# A helical minibinder against 7-methyl-GTP pyrophosphatase

The surface covered by the binder was a mostly helical patch on 7-methyl-GTP pyrophosphatase from Gammaproteobacteria, where tyrosine and histidine rings lay among acidic and basic side chains. The binder, 87 residues long, faced it with two helices. All structures and effects on binding described here came from computation, not experiment.

Target sequence: MQNPSAAPILLASSSRYRQGLLDRFLNDYQMVAPDIDESTAEGEDPEALAGRLAREKAEAVSSTNRDALVIGADQLAVLDGVVLGKPGDHQKAVEQLLAASGRSVSFLTAVCVLDASSRRRYEHIDKTTVRFRQFDRRLADAYLYHDKPYDCAGSFKIEGAGFVLFDSVTTDDPTALIGLPMIWLAGTLQELGYLVA

Starting binder sequence: HSEEEEIEEIKEEILDEYDEIIDPIVMYLLRQIYRIRRRVIRRAREAGASEEVIELLEALFDVVLDIFFAVFFAARKILEDILDELQ

A model of the two together, with the target as the first chain:
């Protein structure tokens, strides 16, 4: 499916979730961890933040890889305008899930495709809304130990058993919540000649 | 194919075997903790406990659960750190 005559593809990420998505249809690409300042700019809303970080990750990797197509990405979980971090441990994950119980969390998944040689950028942001059912600590404990999503903002994995927590998920692209909006990305790669027509 | 890659594969294998043994034990104990919690709360209500007392009992069990998970996470972290000492 990948075009063998196309320039190299680099994923500007160390995320195993994004790796798993690209592995579905690419067999020749490299991951390069971007080294950027991920601080929020003052007054920056979450959509602007996600888009900027995706772009800056691609730009950082492209600066030392001038003949490649570079894919940068960023994903934020937002509850009532507040960006949720990765919980890191069980207690913090319980707190995060209980705060989301009965409410909606928006996941903003930004992607930037940067052609390093031409300097052209192609950008997209997916918004996926997860509406959580009402649940208590018992379900949170059991779910968290099952999926162990302690490195995931929002404290769940959509590709795991996270559906036990949801009333609904509204999305244009079911892959976006995993880490990349693959419908848009695949279409962009086809248009640029990186997939076999 | 490097020796570092082989060592990382061995570390992952050991952690997987550890999890295969430990995960069922944790889930069994978690189920028992919630069974005890349910019984304690039920008996307290039958004895006429106020809602304030019920809330305190629930907070106690939240502390028990926090300690329970902290112990198992710490034990697994220690194993990971020991395995990181492999060349």
């Amino acid at each position: 499916m990948q075009n063998p005559s196309a320039a190299p593809i680099l994923l500007a990420s160390s995320s195993r979730y994004r790796q798993g998505l690209l592995d579905r249809f690419l067999n020749d690409y490299q991951m390069v961890a971007p080294d950027i300042d991920e601080s929020t700019a003052e007054g920056e809303d979450p959509e602007a933040l996600a888009g900027r970080l995706a772009r800056e990750k691609a730009e950082a990797v492209s600066s030392t890889n001038r003949d490649a197509l570079v894919i940068g990405a960023d994903q934020l979980a937002v509850l009532d305008g507040v960006v949720l971090g990765k919980p890191g441990d069980h207690q913090k994950a319980v707190e995060q899930l209980l705060a989301a119980s009965g409410r909606s969390v928006s996941f903003l998944t930004a992607v930037c495709v940067l052609d390093a040689s031409s300097r052209r950028r192609y950008e997209h942001i997916d918004k996926t809304t997860v509406r959580f059912r009402q649940f208590d600590r018992r379900l949170a404990d059991a779910y968290l130990y099952h999926d162990k999503p302690y490195d995931c903002a929002g404290s769940f994995k959509i590709e795991g058993a996270g559906f036990v927590l949801f009333d609904s998920v509204t999305t244009d692209d079911p892959t976006a919540l995993i880490g990349l909006p693959m419908i848009w990305l695949a279409g962009t790669l086809q248009e640029l000649g990186y997939l076999v027509a | 194919h490097s020796e570092e890659e082989e060592i990382e594969e061995i570390k992952e294998e050991i952690l997987d075997e550890y999890d295969e043994i430990i995960d069922p034990i944790v889930m069994y104990l978690l189920r028992q903790i919630y069974r005890i919690r349910r019984r304690v709360i039920r008996r307290a209500r039958e004895a006429g406990a106020s809602e304030e007392v019920i809330e305190l009992l629930e907070a106690l069990f939240d502390v028990v659960l926090d300690i329970f998970f902290a112990v198992f996470f710490a034990a697994r972290k220690i194993l990971e750190d020991i395995l990181d000492e492999l060349q």

On the target, His90, Gln91, Arg137, Arg138, Asp141, Ala142 and Tyr145 lay in helices, while Asp89 and Lys148 lay in loops. Each candidate added one mutation to the best design so far and was compared with that design.

## F69L

With F69L engineered into the binder, the target was predicted to find it a looser partner. Phe69, on the binder's second helix, had rested against the target's His90, Asp141 and Tyr145. The variant could not be placed reliably, so the leucine's contacts were unknown. A smaller, branched side chain probably could not span those residues as the flat ring had. Phe69 stayed.

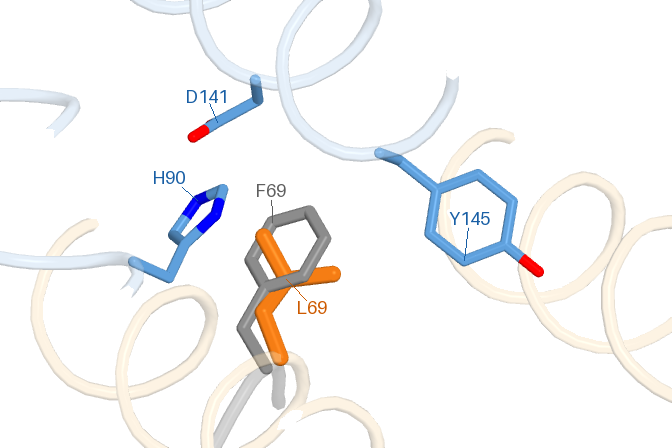
F69L is shown with the old side chain in gray, the new one in orange, and target residues His90, Asp141 and Tyr145 in blue. Here and below, any dashes link polar atoms that lie close in one sampled model; the text counts only contacts that most of the models share.

## Y34E

According to the prediction, the Y34E variant bound worse than the best design so far. Tyr34, on the binder's first helix, had lain against the target's Arg138 and Asp141 and hydrogen-bonded to the latter. No dependable model of the new complex emerged. Glutamate lacks both the ring and the hydroxyl donor, and its charge may have been repelled by Asp141. The mutation was dropped.

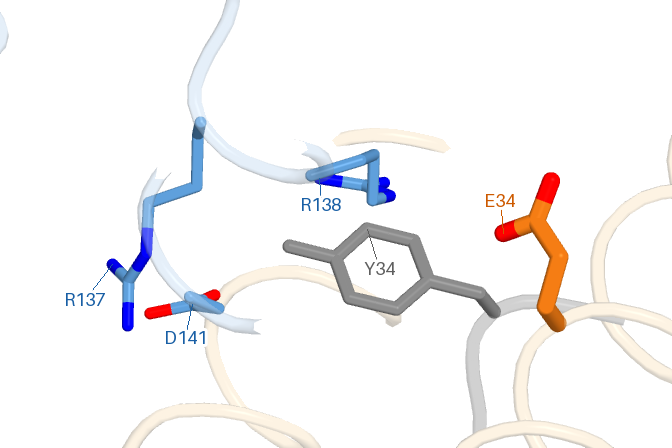
Y34E is shown with target residues Arg137, Arg138 and Asp141.

## L65Y

L65Y was evaluated, and the verdict was a loss in predicted binding. Leu65, on the binder's second helix, had leaned on the target's Arg137, whose side chain has a nonpolar stem. Where the tyrosine would sit remained uncertain, though it may have been too bulky for the space. Leucine was retained.

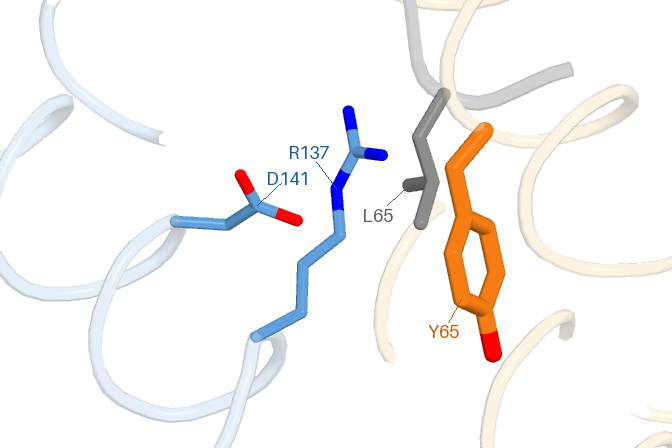
L65Y is shown with target residues Arg137 and Asp141.

## F73V

Set against the best design so far, the F73V variant was about equal in computed binding. Phe73, on the binder's second helix, had touched the target's His90, Tyr145 and Tyr150, whereas valine reached only Tyr150. The ring's additional contacts therefore seemed to bring little net benefit. Since it offered no advantage, valine was not adopted.

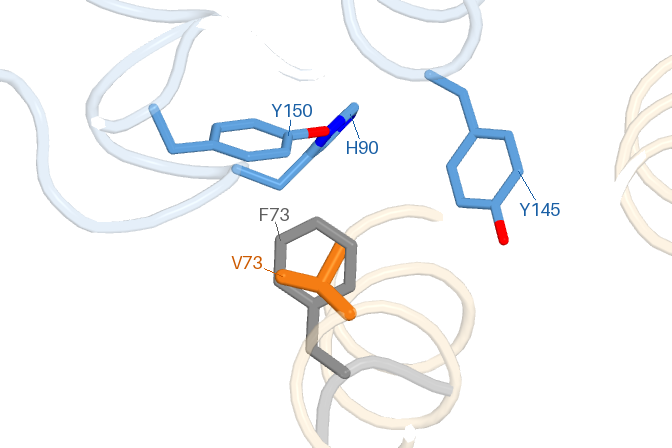
F73V is shown with target residues His90, Tyr145 and Tyr150.

## F73E

When F73E was introduced, what we saw was tighter predicted binding. In place of the ring's packing, the binder's Glu73 made a hydrogen bond to the backbone of the target's His90. A carboxylate is a good acceptor for a backbone NH. Because removing the ring with valine had changed little, this polar contact was the likely source of the gain. F73E was carried forward.

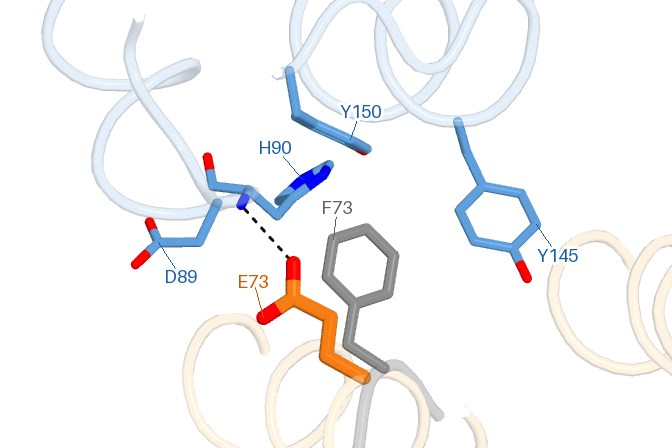
F73E is shown with target residues Asp89, His90, Tyr145 and Tyr150.

## D62Y

With D62Y introduced, the computed verdict for binding was severe impairment. In the best design so far, Asp62 on the second helix had only grazed the target's Arg137, and the variant gave no trustworthy arrangement to inspect. So light a contact did not explain so large a loss, although an acid near an arginine can supply attraction at a distance. Asp62 was kept.

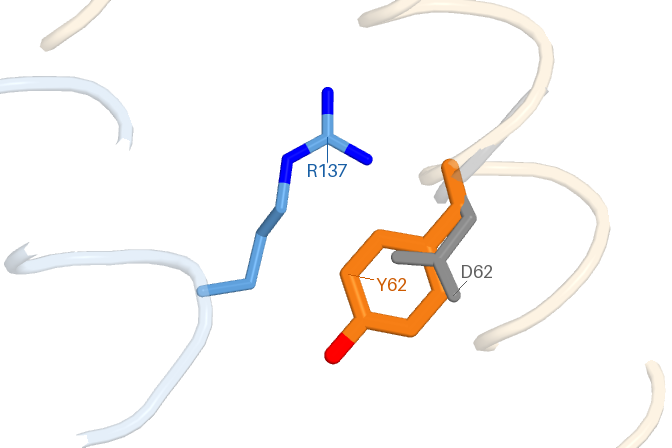
D62Y is shown with target residue Arg137.

## L30E

Engineering L30E into the binder made it a far looser partner in the prediction. Leu30, on the binder's first helix, had pressed against the target's Asp141. The glutamate's position could not be established, but it would plausibly have brought two negative charges together with little room for water to screen them. Leu30 remained.

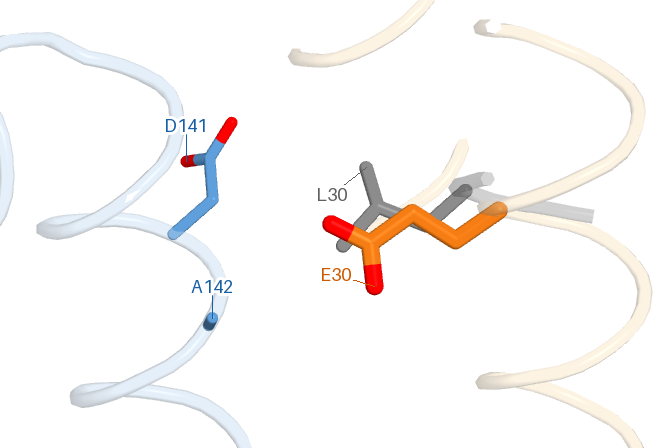
L30E is shown with target residues Asp141 and Ala142.

## F72V

The prediction had the F72V variant binding better than the best design so far. Phe72, on the binder's second helix, had made no consistent contact with the target, but Val72 settled against the target's Tyr145. The binder's Met27 also gained a contact with the target's Ala142. The smaller side chain may have let the helices seat more closely. F72V joined F73E in the best design so far.

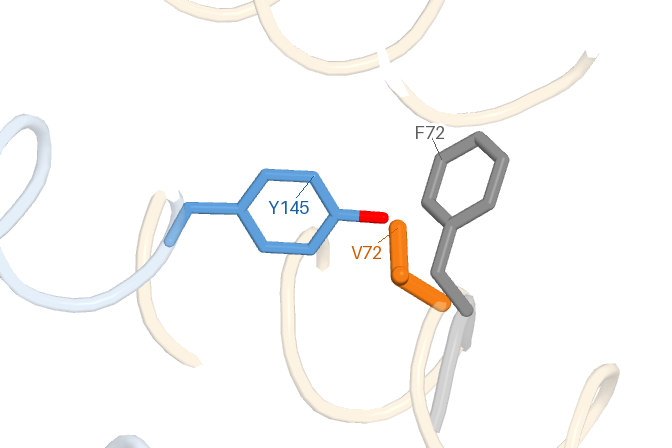
F72V is shown with target residue Tyr145.

## D66H

D66H was assessed, and the computed verdict was roughly neutral. Asp66, on the binder's second helix, had touched the target's Gln91 and formed a salt bridge with its Arg137. Histidine preserved only the Gln91 contact. The bridge apparently added little, as can happen when water competes for both charges. The design continued with Asp66.

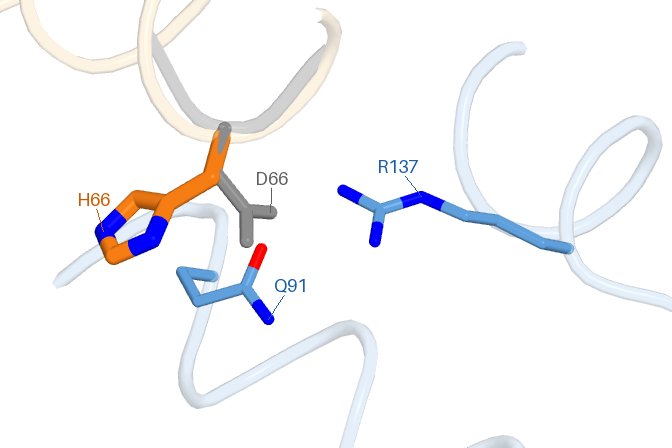
D66H is shown with target residues Gln91 and Arg137.

## M27W

Compared with the best design so far, the M27W variant was inferior in modelled binding. Met27, on the binder's first helix, had contacted the target's Ala142 and Tyr145. Tryptophan kept both and reached the target's His146, but the binder's Val72 lost its contact with Tyr145. The large indole may have extended its own reach at the expense of the neighbouring helix's fit. Methionine stayed.

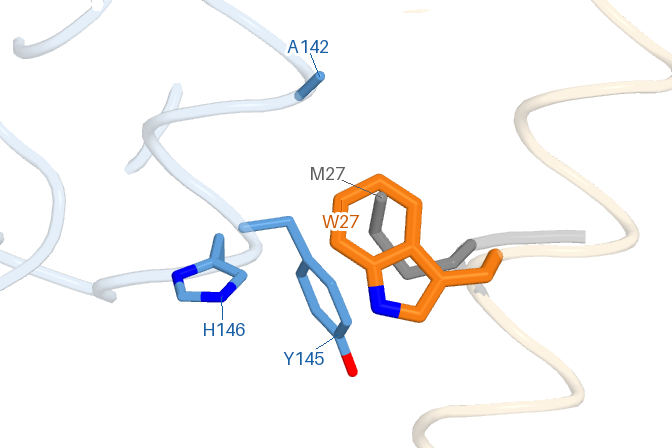
M27W is shown with target residues Ala142, Tyr145 and His146.

## D23M

Once D23M was introduced, we saw much looser predicted binding. Asp23, on the binder's first helix, had nestled against the target's Tyr145, hydrogen-bonded to it, and formed a salt bridge with the target's Lys148. The new complex was too uncertain to interpret. Methionine is uncharged and a poor hydrogen-bond acceptor, so it probably could replace neither polar interaction. Asp23 was retained.

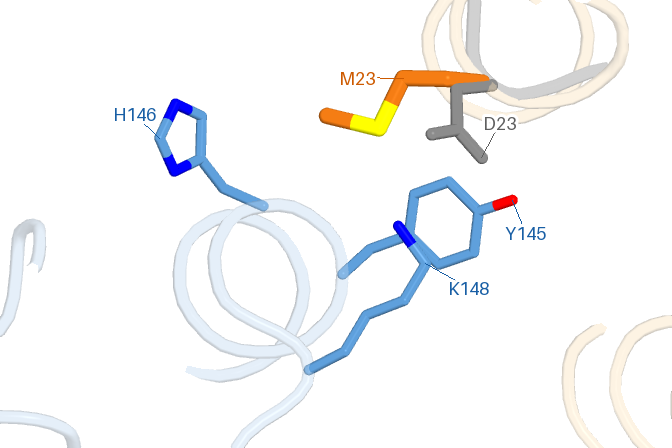
D23M is shown with target residues Tyr145, His146 and Lys148.

## V26T

For V26T, the predicted verdict was a large impairment of binding. Val26, on the binder's first helix, had sat against the target's Tyr145. Threonine, nearly the same shape, kept that contact and added a hydrogen bond to the tyrosine, while the binder's Glu73 lost its packing against the target's His90. Burying a hydroxyl may have cost more than the new bond repaid, though the contacts did not fully explain the size of the loss. The candidate was set aside.

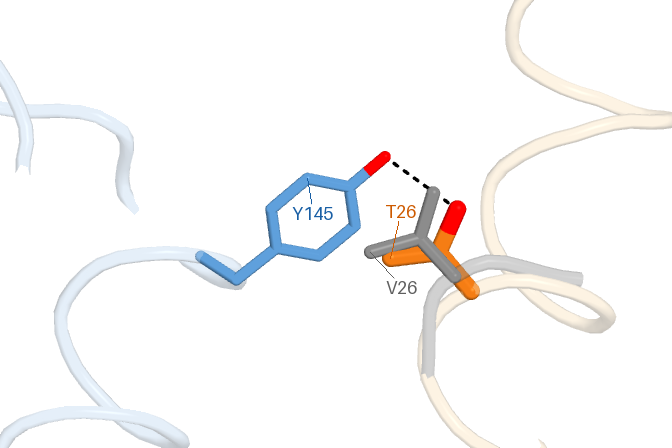
V26T is shown with target residue Tyr145.

## Y34I

With Y34I built in, the binder was expected to be a much looser partner for the target. The binder's Tyr34 had covered the target's Arg138 and hydrogen-bonded to its Asp141, while isoleucine could not be located with confidence. Since both a charged and a nonpolar replacement had fared poorly, the position seemed to depend on tyrosine's ring, its hydroxyl, or both. Tyr34 stayed.

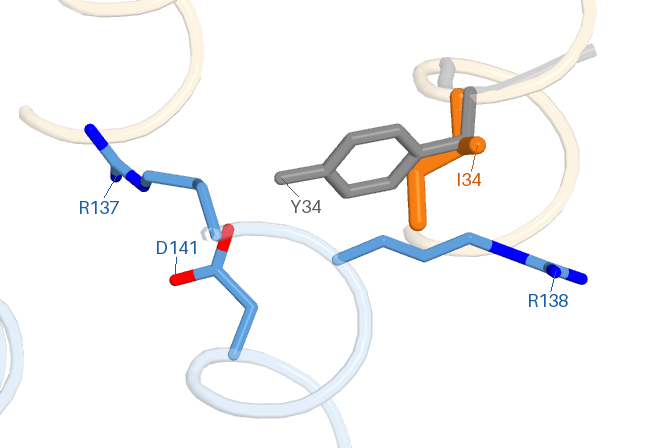
Y34I is shown with target residues Arg137, Arg138 and Asp141.

## R38D

According to the prediction, the R38D variant bound better than the best design so far. Arg38, on the binder's first helix, had no persistent target contact in that design, and in the starting complex it had lain near the target's Arg138, another positive charge. Asp38 formed a salt bridge with that arginine. The attraction appeared to outweigh a side effect, the approach of the binder's Arg37 to the same Arg138. R38D was carried forward with F72V and F73E.

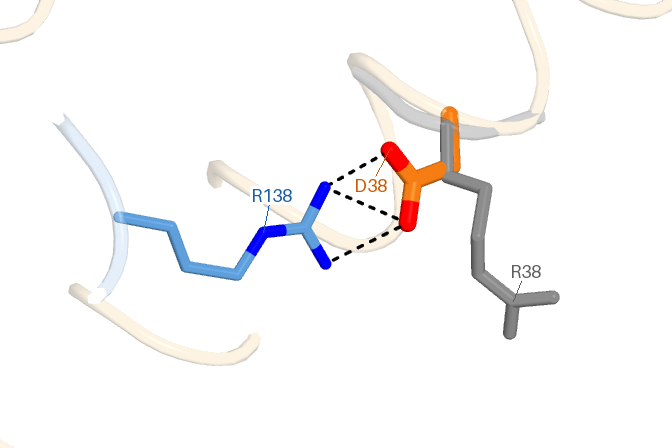
R38D is shown with target residue Arg138.

## F69H

F69H was evaluated, and the verdict was a large loss in computed binding. Like Phe69, the binder's His69 lay against the target's His90, Asp141 and Tyr145, and it added hydrogen bonds to each. Elsewhere, the binder's Asp23 lost its hydrogen bond and packing with Tyr145, and its Tyr34 lost packing with Asp141. The binder's Leu30 gained contact with Tyr145, but its Glu73 sat close to the like charge of the target's Asp89. Satisfying the polar ring seemingly disturbed more valuable interactions around it. Phe69 was kept.

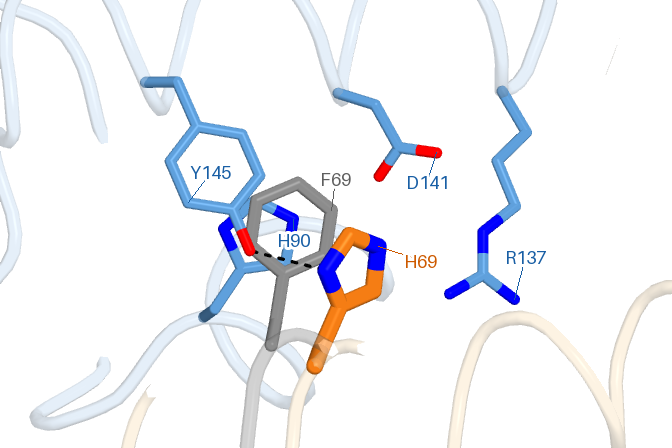
F69H is shown with target residues His90, Arg137, Asp141 and Tyr145.

## The best design overall

The highest-ranked design carried R38D, F72V and F73E. Its predicted binding was far better than that of the starting binder, and its interface was modelled with confidence.

Final binder sequence: HSEEEEIEEIKEEILDEYDEIIDPIVMYLLRQIYRIRDRVIRRAREAGASEEVIELLEALFDVVLDIFFAVVEAARKILEDILDELQ

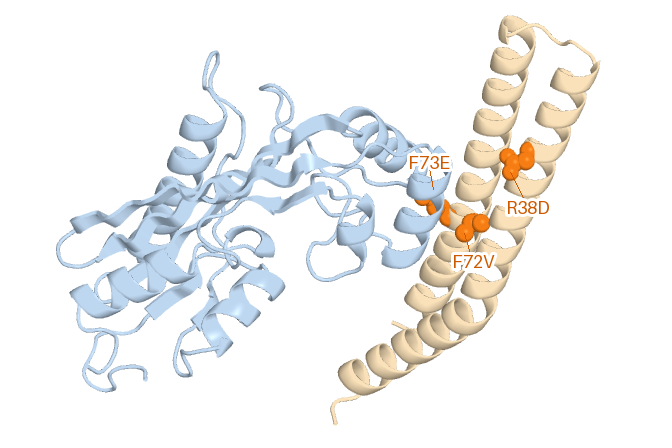
The whole final complex is shown with the target in pale blue, the binder in pale orange, and the side chains changed by R38D, F72V and F73E as orange spheres.

## What this target wanted from a binder

At the centre, the predictions favored closely fitted nonpolar side chains around the target's Tyr145 and Asp141. The binder supplied them with Val26, Met27, Leu30, Phe69 and Val72, while its Leu65 rested on the target's Arg137. Size appeared to matter in both directions: position 69 did best with a nonpolar aromatic ring, whereas positions 27, 65 and 72 did better without the aromatic side chains tried there.

Around that centre, the predictions favored polar groups with specific partners. The binder's Asp23 paired with the target's Tyr145 and Lys148, its Tyr34 with the target's Asp141, its Asp38 with the target's Arg138, and its Glu73 with the backbone of the target's His90. Aspartate was also strongly preferred to tyrosine at binder position 62, for unclear reasons, while position 66 tolerated histidine.

The predictions argued against acids facing the target's Asp141 from positions 30 or 34, against removing the polar groups at positions 23 and 34, and against threonine at 26 or histidine at 69. Additional contacts alone were a poor guide: M27W, V26T and F69H each made new ones, lost others elsewhere, and weakened predicted binding.